Client: How does a binder grip a surface where greasy leucines and tyrosines lie among charged side chains? My target is YoeB, a putative bacterial mRNA interferase.

Target sequence: MKRERKRVAIFQPEFREDLRFWGKTERSAAIRVLDLIEAAMRDPLEGPGKPEPLRYLLAGCWSRRVTQEHRLVYRVTDEAIDFLQARYHY

Starting nanobody: QVQLQESGGGLVQAGGSLRLSCAASAAIRSFGVVGWYRQAPGKERAAAAAALSNGRTYAADSVKGRFTISRDNAKNTVYLQMNSLKPEDTAVYYCAASHGLSDNLPYWGQGTQVTVSS

The predicted pose of the binder on its target:
Amino acid sequence: MKRERKRVAIFQPEFREDLRFWGKTERSAAIRVLDLIEAAMRDPLEGPGKPEPLRYLLAGCWSRRVTQEHRLVYRVTDEAIDFLQARYHY
Amino acid sequence: QVQLQESGGGLVQAGGSLRLSCAASAAIRSFGVVGWYRQAPGKERAAAAAALSNGRTYAADSVKGRFTISRDNAKNTVYLQMNSLKPEDTAVYYCAASHGLSDNLPYWGQGTQVTVSS
């Protein structure tokens, strides 16, 4: 049984700005972020993008690969998946 | 080698406020995550608050709504504003930073003591 609880998706303002950035600059990355969101909502721990648990300051968060250098970062709780970041800011 | 130096700790009464500062020897925009850990006596070091490079902040449930992390890239400084302090916030606070999200071990400061009296 893969899903025994319903979670809501939370899209933080900074995450929404990251997604807007991709939509303006690289459509394929924007579509991939949307695909990864859907995959994380189905199973936050497994699936595409090589999901990886983060440690230290971001313990409780996970990442998936958007591009070679950019990651989707989200926090998993019992109640929600909290989408935090969809690109690095240099 | 990156160096981090905390300041601003001290003794404060419950309900009070403190602002911690962390000066970095390298440009803080080069870090994927910066933040603060704390370690109370006899307890394990635990993350208190973090800031991602896109500006999103993340705080432990125990301090949510009371602690605010910020960064000033021009001054190469990370701040922790601590409000509504409680005796259980008494701990050594460590600034930490990591270039990547999955680095094994972040850079650490030496720590600054915060003591909250009842």

Consultant: It must cover the hydrophobic groups without stranding the polar ones. Nothing here is measured in a lab: structures and outcomes alike are computed. Numbering runs sequentially along each chain, without an antibody scheme.

Initially, the binder's V33, Y37, A47 and A50 gather around the target's loop residue L57. CDR2 reaches target E14 and D18 on a helix and L84 and Q85 on a strand, while CDR3 lies against target L54, Y56 and Y88. Each mutant is built on the best design so far, the incumbent.

Client: Is the L52I mutant predicted to bind worse than the incumbent?

Consultant: Yes, worse. In CDR2, leucine touches target L58, L84 and Q85; isoleucine keeps only L58. The pose shifts, and binder Y37 loses its hydrogen bonds to the target backbone. Branching nearer the main chain probably fits this spot poorly.

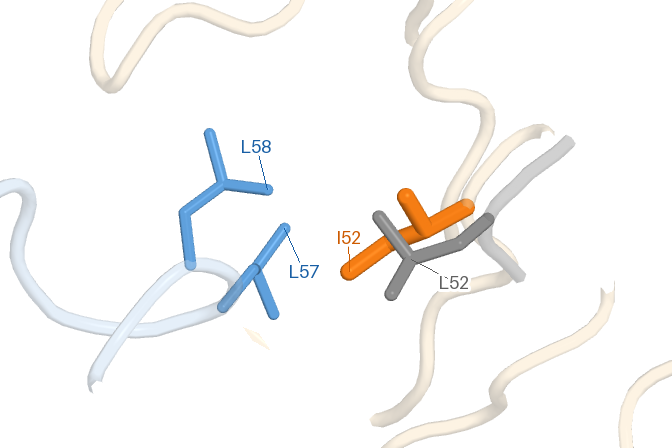
L52I near target L57 and L58, with the old side chain gray, the new one orange and target residues blue. Each close-up shows one of several predicted models, with close polar atoms joined by dashes; some don't hold up in repeat predictions, and the text doesn't count them.

Client: Tell me whether D103E with P106R is expected to gain or lose affinity.

Consultant: It is expected to lose a great deal. In CDR3, D103 only grazes target R55 and Y56, while P106 rests on that tyrosine. The mutant has no reliable placement. Losing proline's rigid ring may matter, but the edits cannot be separated.

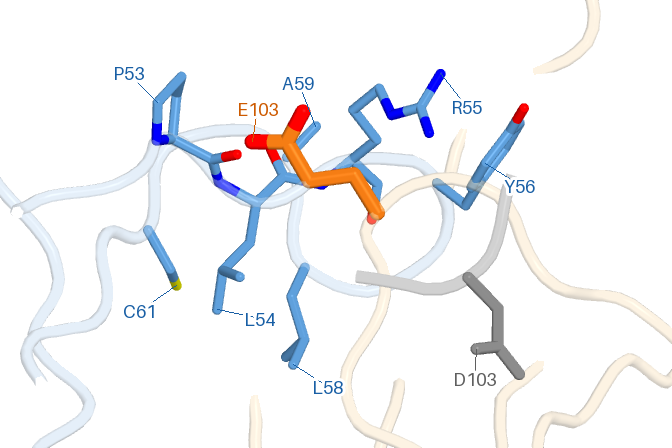
D103E, overlaid on the earlier pose, near target L54, R55 and Y56.

Client: Rank A50L with P106V against the incumbent.

Consultant: The incumbent is predicted to be far stronger. A50, in CDR2, originally touches target L57, and P106 target Y56. Both replacements are hydrophobic, yet no convincing complex emerges. Shape could be the trouble at either position.

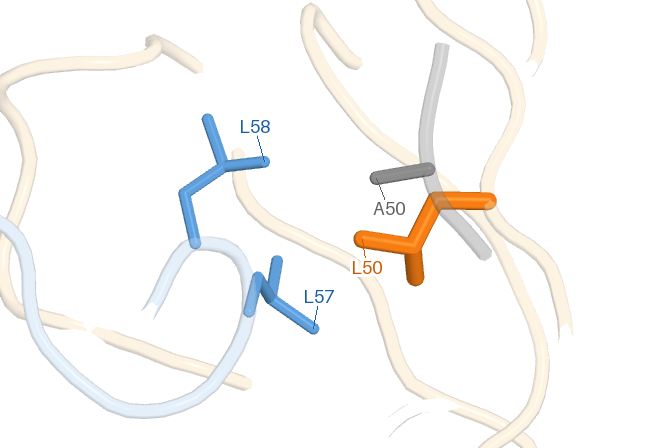
A50L beside target L57 and L58.

Client: Does S53T with L101V and L105M look worse?

Consultant: Yes, far worse by prediction, with no dependable pose. In CDR2, S53 hydrogen-bonds to target Q85 and the H89 backbone. In CDR3, L101 covers target L54 and Y88, and L105 meets target Y56. These conservative swaps alter branching or reach at separate places, so blame cannot be assigned.

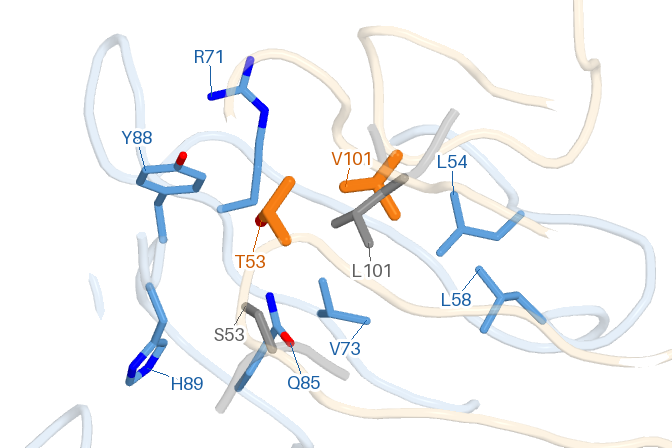
L101V and S53T among target L54, Q85, Y88 and H89.

Client: Does L52F with L101Y and L105E gain or lose?

Consultant: Predicted affinity falls sharply. All three binder leucines make hydrophobic contacts, including those with target L58, L54 and Y56 respectively. Larger rings might crowd the interface, and glutamate adds charge, but the pose is too uncertain to show what happens.

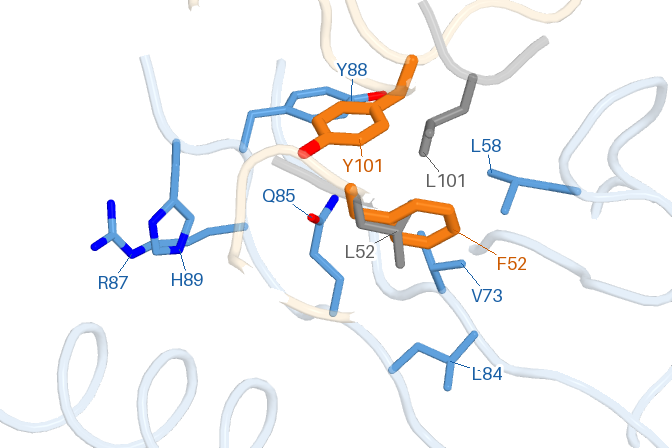
L101Y and L52F, overlaid on the earlier pose, near target L58, L84 and Y88.

Client: Which ranks higher, R56K with Y58K or the incumbent?

Consultant: The incumbent is predicted to bind more strongly. In CDR2, R56 forms a salt bridge with target E14, hydrogen-bonds to Q12 and lies against L84; lysine holds no steady contact. Binder Y58 bonds to the target's A59 backbone and touches C61 and R75, whereas its replacement meets only L57 in a shifted pose. Keeping the positive charge at 56 does not preserve its contacts here.

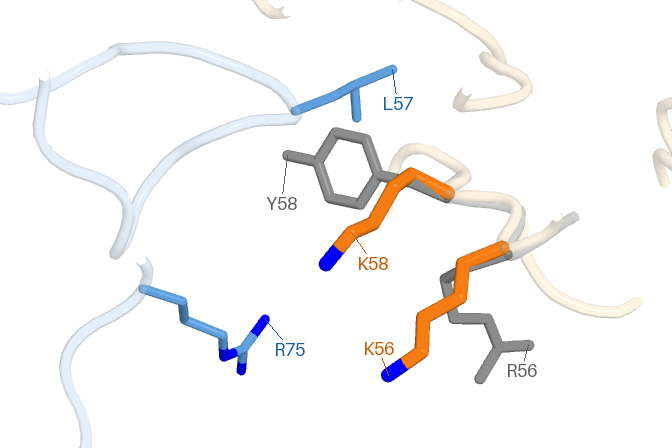
Y58K and R56K with target L57 and R75.

Client: Is G35P worse than the incumbent?

Consultant: Yes, it is predicted to be much worse, and cannot be placed confidently. G35, in CDR1, hardly brushes target L57, so lost contacts explain little. Proline removes a backbone NH and restricts the chain, which may disturb the binder's own structure.

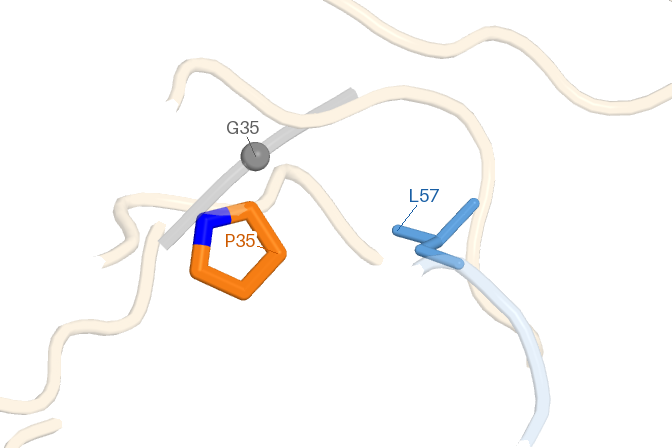
G35P next to target L57.

Client: Tell me whether S53L gains or loses affinity.

Consultant: It loses heavily in the prediction. Serine's hydrogen bonds to target Q85 and H89 disappear, and leucine lands against target E14 as the pose moves. Binder N54 also loses its bond to target D18. Leucine is probably too bulky for serine's place.

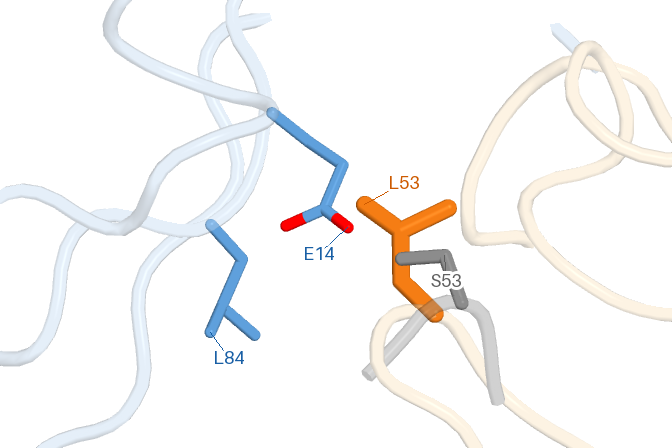
S53L with target E14 and L84.

Client: Rank the mutant carrying L52K, N54D and P106G.

Consultant: The incumbent appears far stronger; the mutant has no trustworthy computed pose. Lysine brings charge to a position facing target L58 and L84. Aspartate replaces a hydrogen-bond donor to target D18 with a like charge. Glycine removes the ring against target Y56. Any of these could contribute.

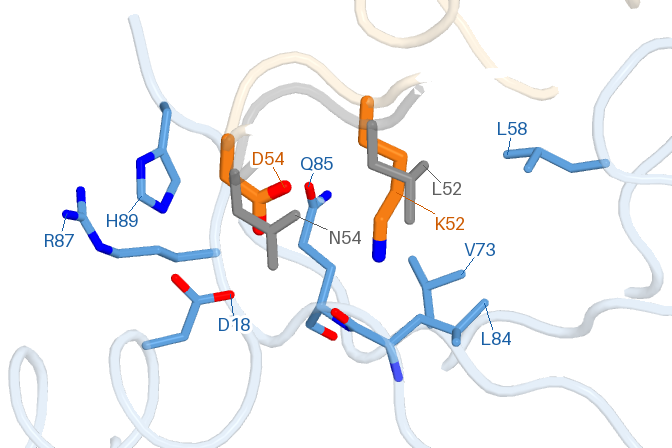
N54D and L52K, overlaid on the earlier pose, near target D18, L58, L84 and Q85.

Client: Is Y58R with G100H and L105E worse?

Consultant: No, it is predicted to be better, and becomes the incumbent, carrying all three edits forward. R58 retains tyrosine's contacts with target C61 and the A59 backbone. H100, in CDR3, skims target R71 and Y88, where glycine had no steady contact. E105 still lies against target Y56. However, R58 sits near the like charge of target R75, and binder D61 loses its salt bridge to that residue. The contacts do not readily explain the gain.

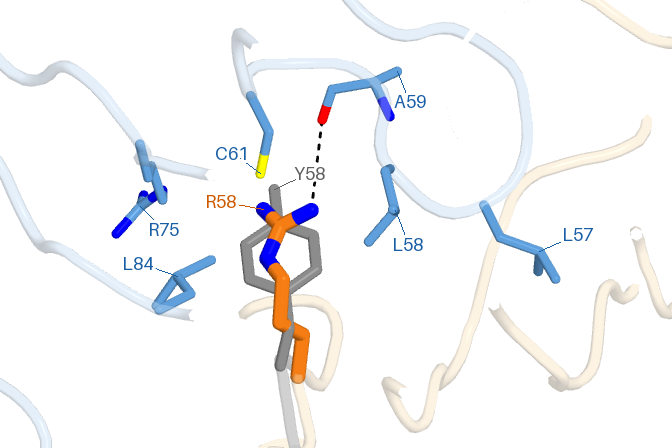
Y58R near target A59, C61 and R75.

Client: Does S102W with N104I gain or lose?

Consultant: It suffers a large predicted loss. These CDR3 residues start with only faint contacts, S102 around target E52, L54 and S63, and N104 at target Y56. Tryptophan now meets target R71, and I104 bonds through its backbone to target R55. The new contacts leave the loss unexplained, though large hydrophobic groups may ill suit this charged edge.

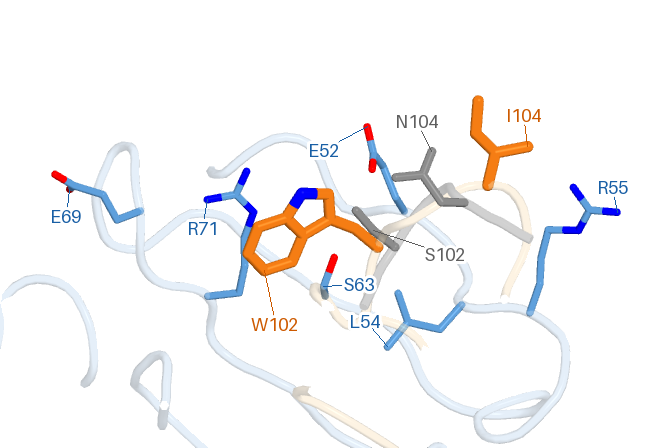
S102W and N104I near target E52, R55 and R71.

Client: Rank G32A with R56Y against the incumbent.

Consultant: The mutant appears stronger in the prediction, so both edits stay. In CDR1, alanine reaches target Y88, where glycine had no steady contact. The binder's new Y56 gives up arginine's salt bridge and hydrogen bond but still covers target Q12, E14 and L84. Broad coverage may matter more there than charge, although alanine could account for the gain.

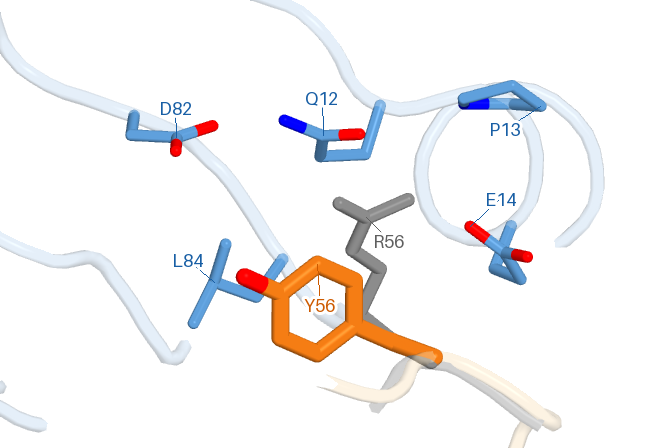
R56Y against target Q12, E14 and L84.

Client: Is A50M worse than that new incumbent?

Consultant: No, predicted binding improves, and M50 is kept. Alanine reaches only target L57; methionine touches both L57 and L58. Its flexible, unbranched chain plausibly fills space beside them, even as binder R58 loses its hydrogen bonds to the target backbone. The earlier leucine came paired with P106V, so it offers no clean comparison.

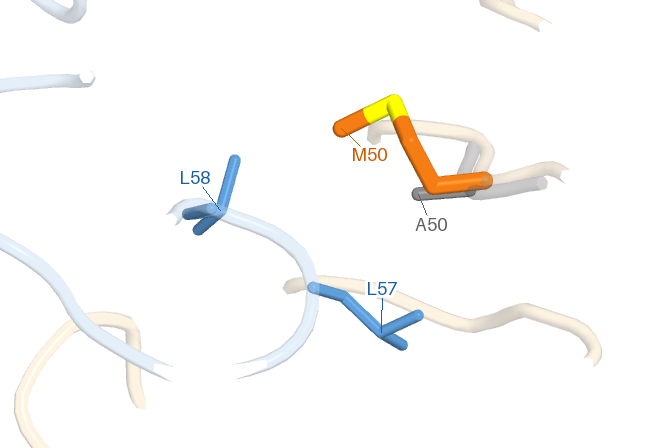
A50M against target L57 and L58.

Client: Tell me whether R29S with S53A gains or loses affinity.

Consultant: Neither; predicted affinity is about unchanged, and the incumbent stays. In CDR1, R29 bonds through its backbone to target Y88 and lies against Y90; serine merely grazes H89 and Y90. A53 still touches target H89 but loses serine's hydrogen bonds. Set beside S53L, this suggests that smallness matters more at 53 than the hydroxyl.

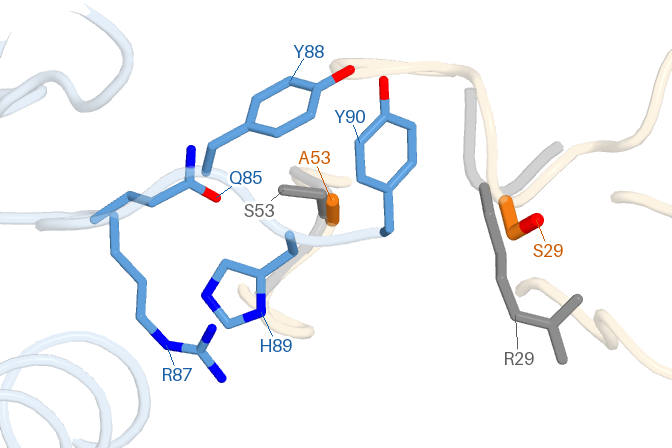
S53A and R29S near target Q85, Y88, H89 and Y90.

Client: How does G55K with L101S and P106R rank?

Consultant: The incumbent is predicted to be much stronger. The pose shifts, and K55 in CDR2 forms a salt bridge with target E17, whereas glycine just brushed E14. S101 hydrogen-bonds to target S63 and Y88 and keeps L54, but gives up leucine's contacts with R71 and V73. R106 loses proline's hold on target Y56. The new polar bonds apparently fail to repay the lost packing.

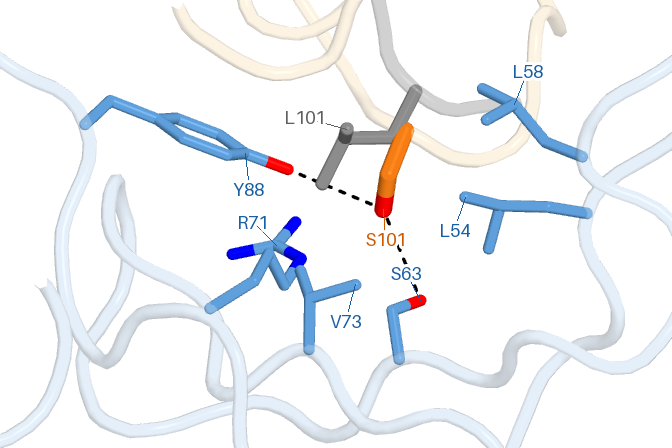
L101S among target L54, S63, R71, V73 and Y88.

Client: Is N54L worse than the incumbent?

Consultant: Yes, predicted binding is weaker. Asparagine hydrogen-bonds to target D18 and the L84 backbone, and through its own backbone to Q85. Leucine's side chain cannot make such bonds, and it moves toward target P13, E14 and E17. CDR1 also loses its backbone bonds to target Y88. The amide probably helps fix the binder's position.

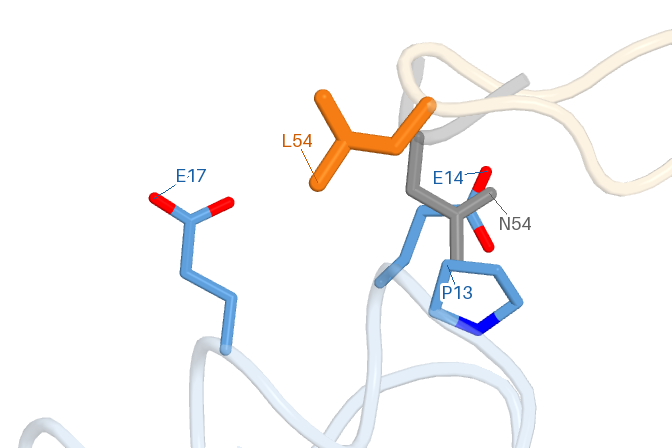
N54L with target P13, E14 and E17.

Client: Does R29S alone gain or lose?

Consultant: Neither; it is computed to be about equivalent, so the incumbent remains. Arginine's packing against target Y90 and its backbone bond to Y88 fade to glancing contacts. They seem dispensable, or are offset by small gains elsewhere, such as binder Y37 meeting target Y56.

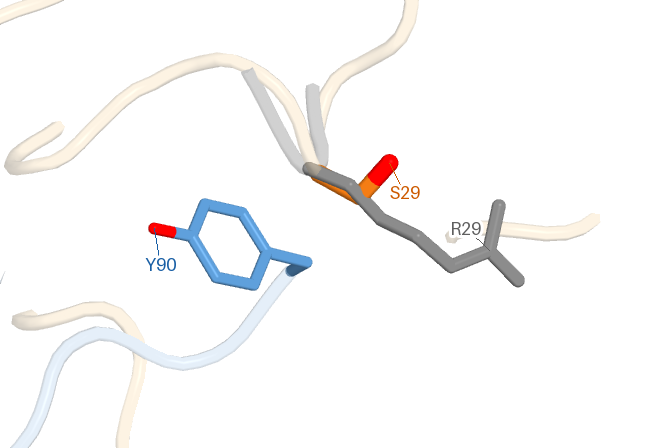
R29S beside target Y90.

Client: Which design comes out best overall?

Consultant: The one carrying G32A, A50M, R56Y, Y58R, G100H and L105E. It is predicted to bind far better than the start, with a confidently modelled interface.

Final sequence: QVQLQESGGGLVQAGGSLRLSCAASAAIRSFAVVGWYRQAPGKERAAAAMALSNGYTRAADSVKGRFTISRDNAKNTVYLQMNSLKPEDTAVYYCAASHHLSDNEPYWGQGTQVTVSS

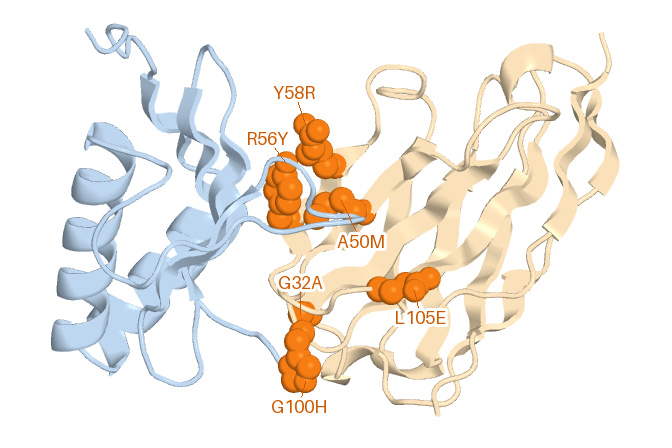
The whole final complex, with the target pale blue, the binder pale orange and side chains that differ from the start as orange spheres.

Client: What does this target want from a binder?

Consultant: The predictions favor well-fitted hydrophobic cover for target L57 and L58, supplied by binder V33, Y37, M50 and L52. Methionine at 50 is the one improvement traced to a single edit, and leucine beats isoleucine at 52. Beside these, they favor a small residue at 53 and asparagine at 54, linking target D18, L84 and Q85.

With less certainty, because the edits came in groups, they favor binder A32 against target Y88, a tyrosine at 56 across target Q12, E14 and L84, binder L101 over target L54, R71 and V73, and binder P106 against target Y56. Binder R58, H100 and E105 help as a set, while position 29 accepts arginine or serine.

They argue against proline at 35, leucine at 53 or 54, the bulky pairing of W102 and I104, and giving up close packing for extra polar bonds.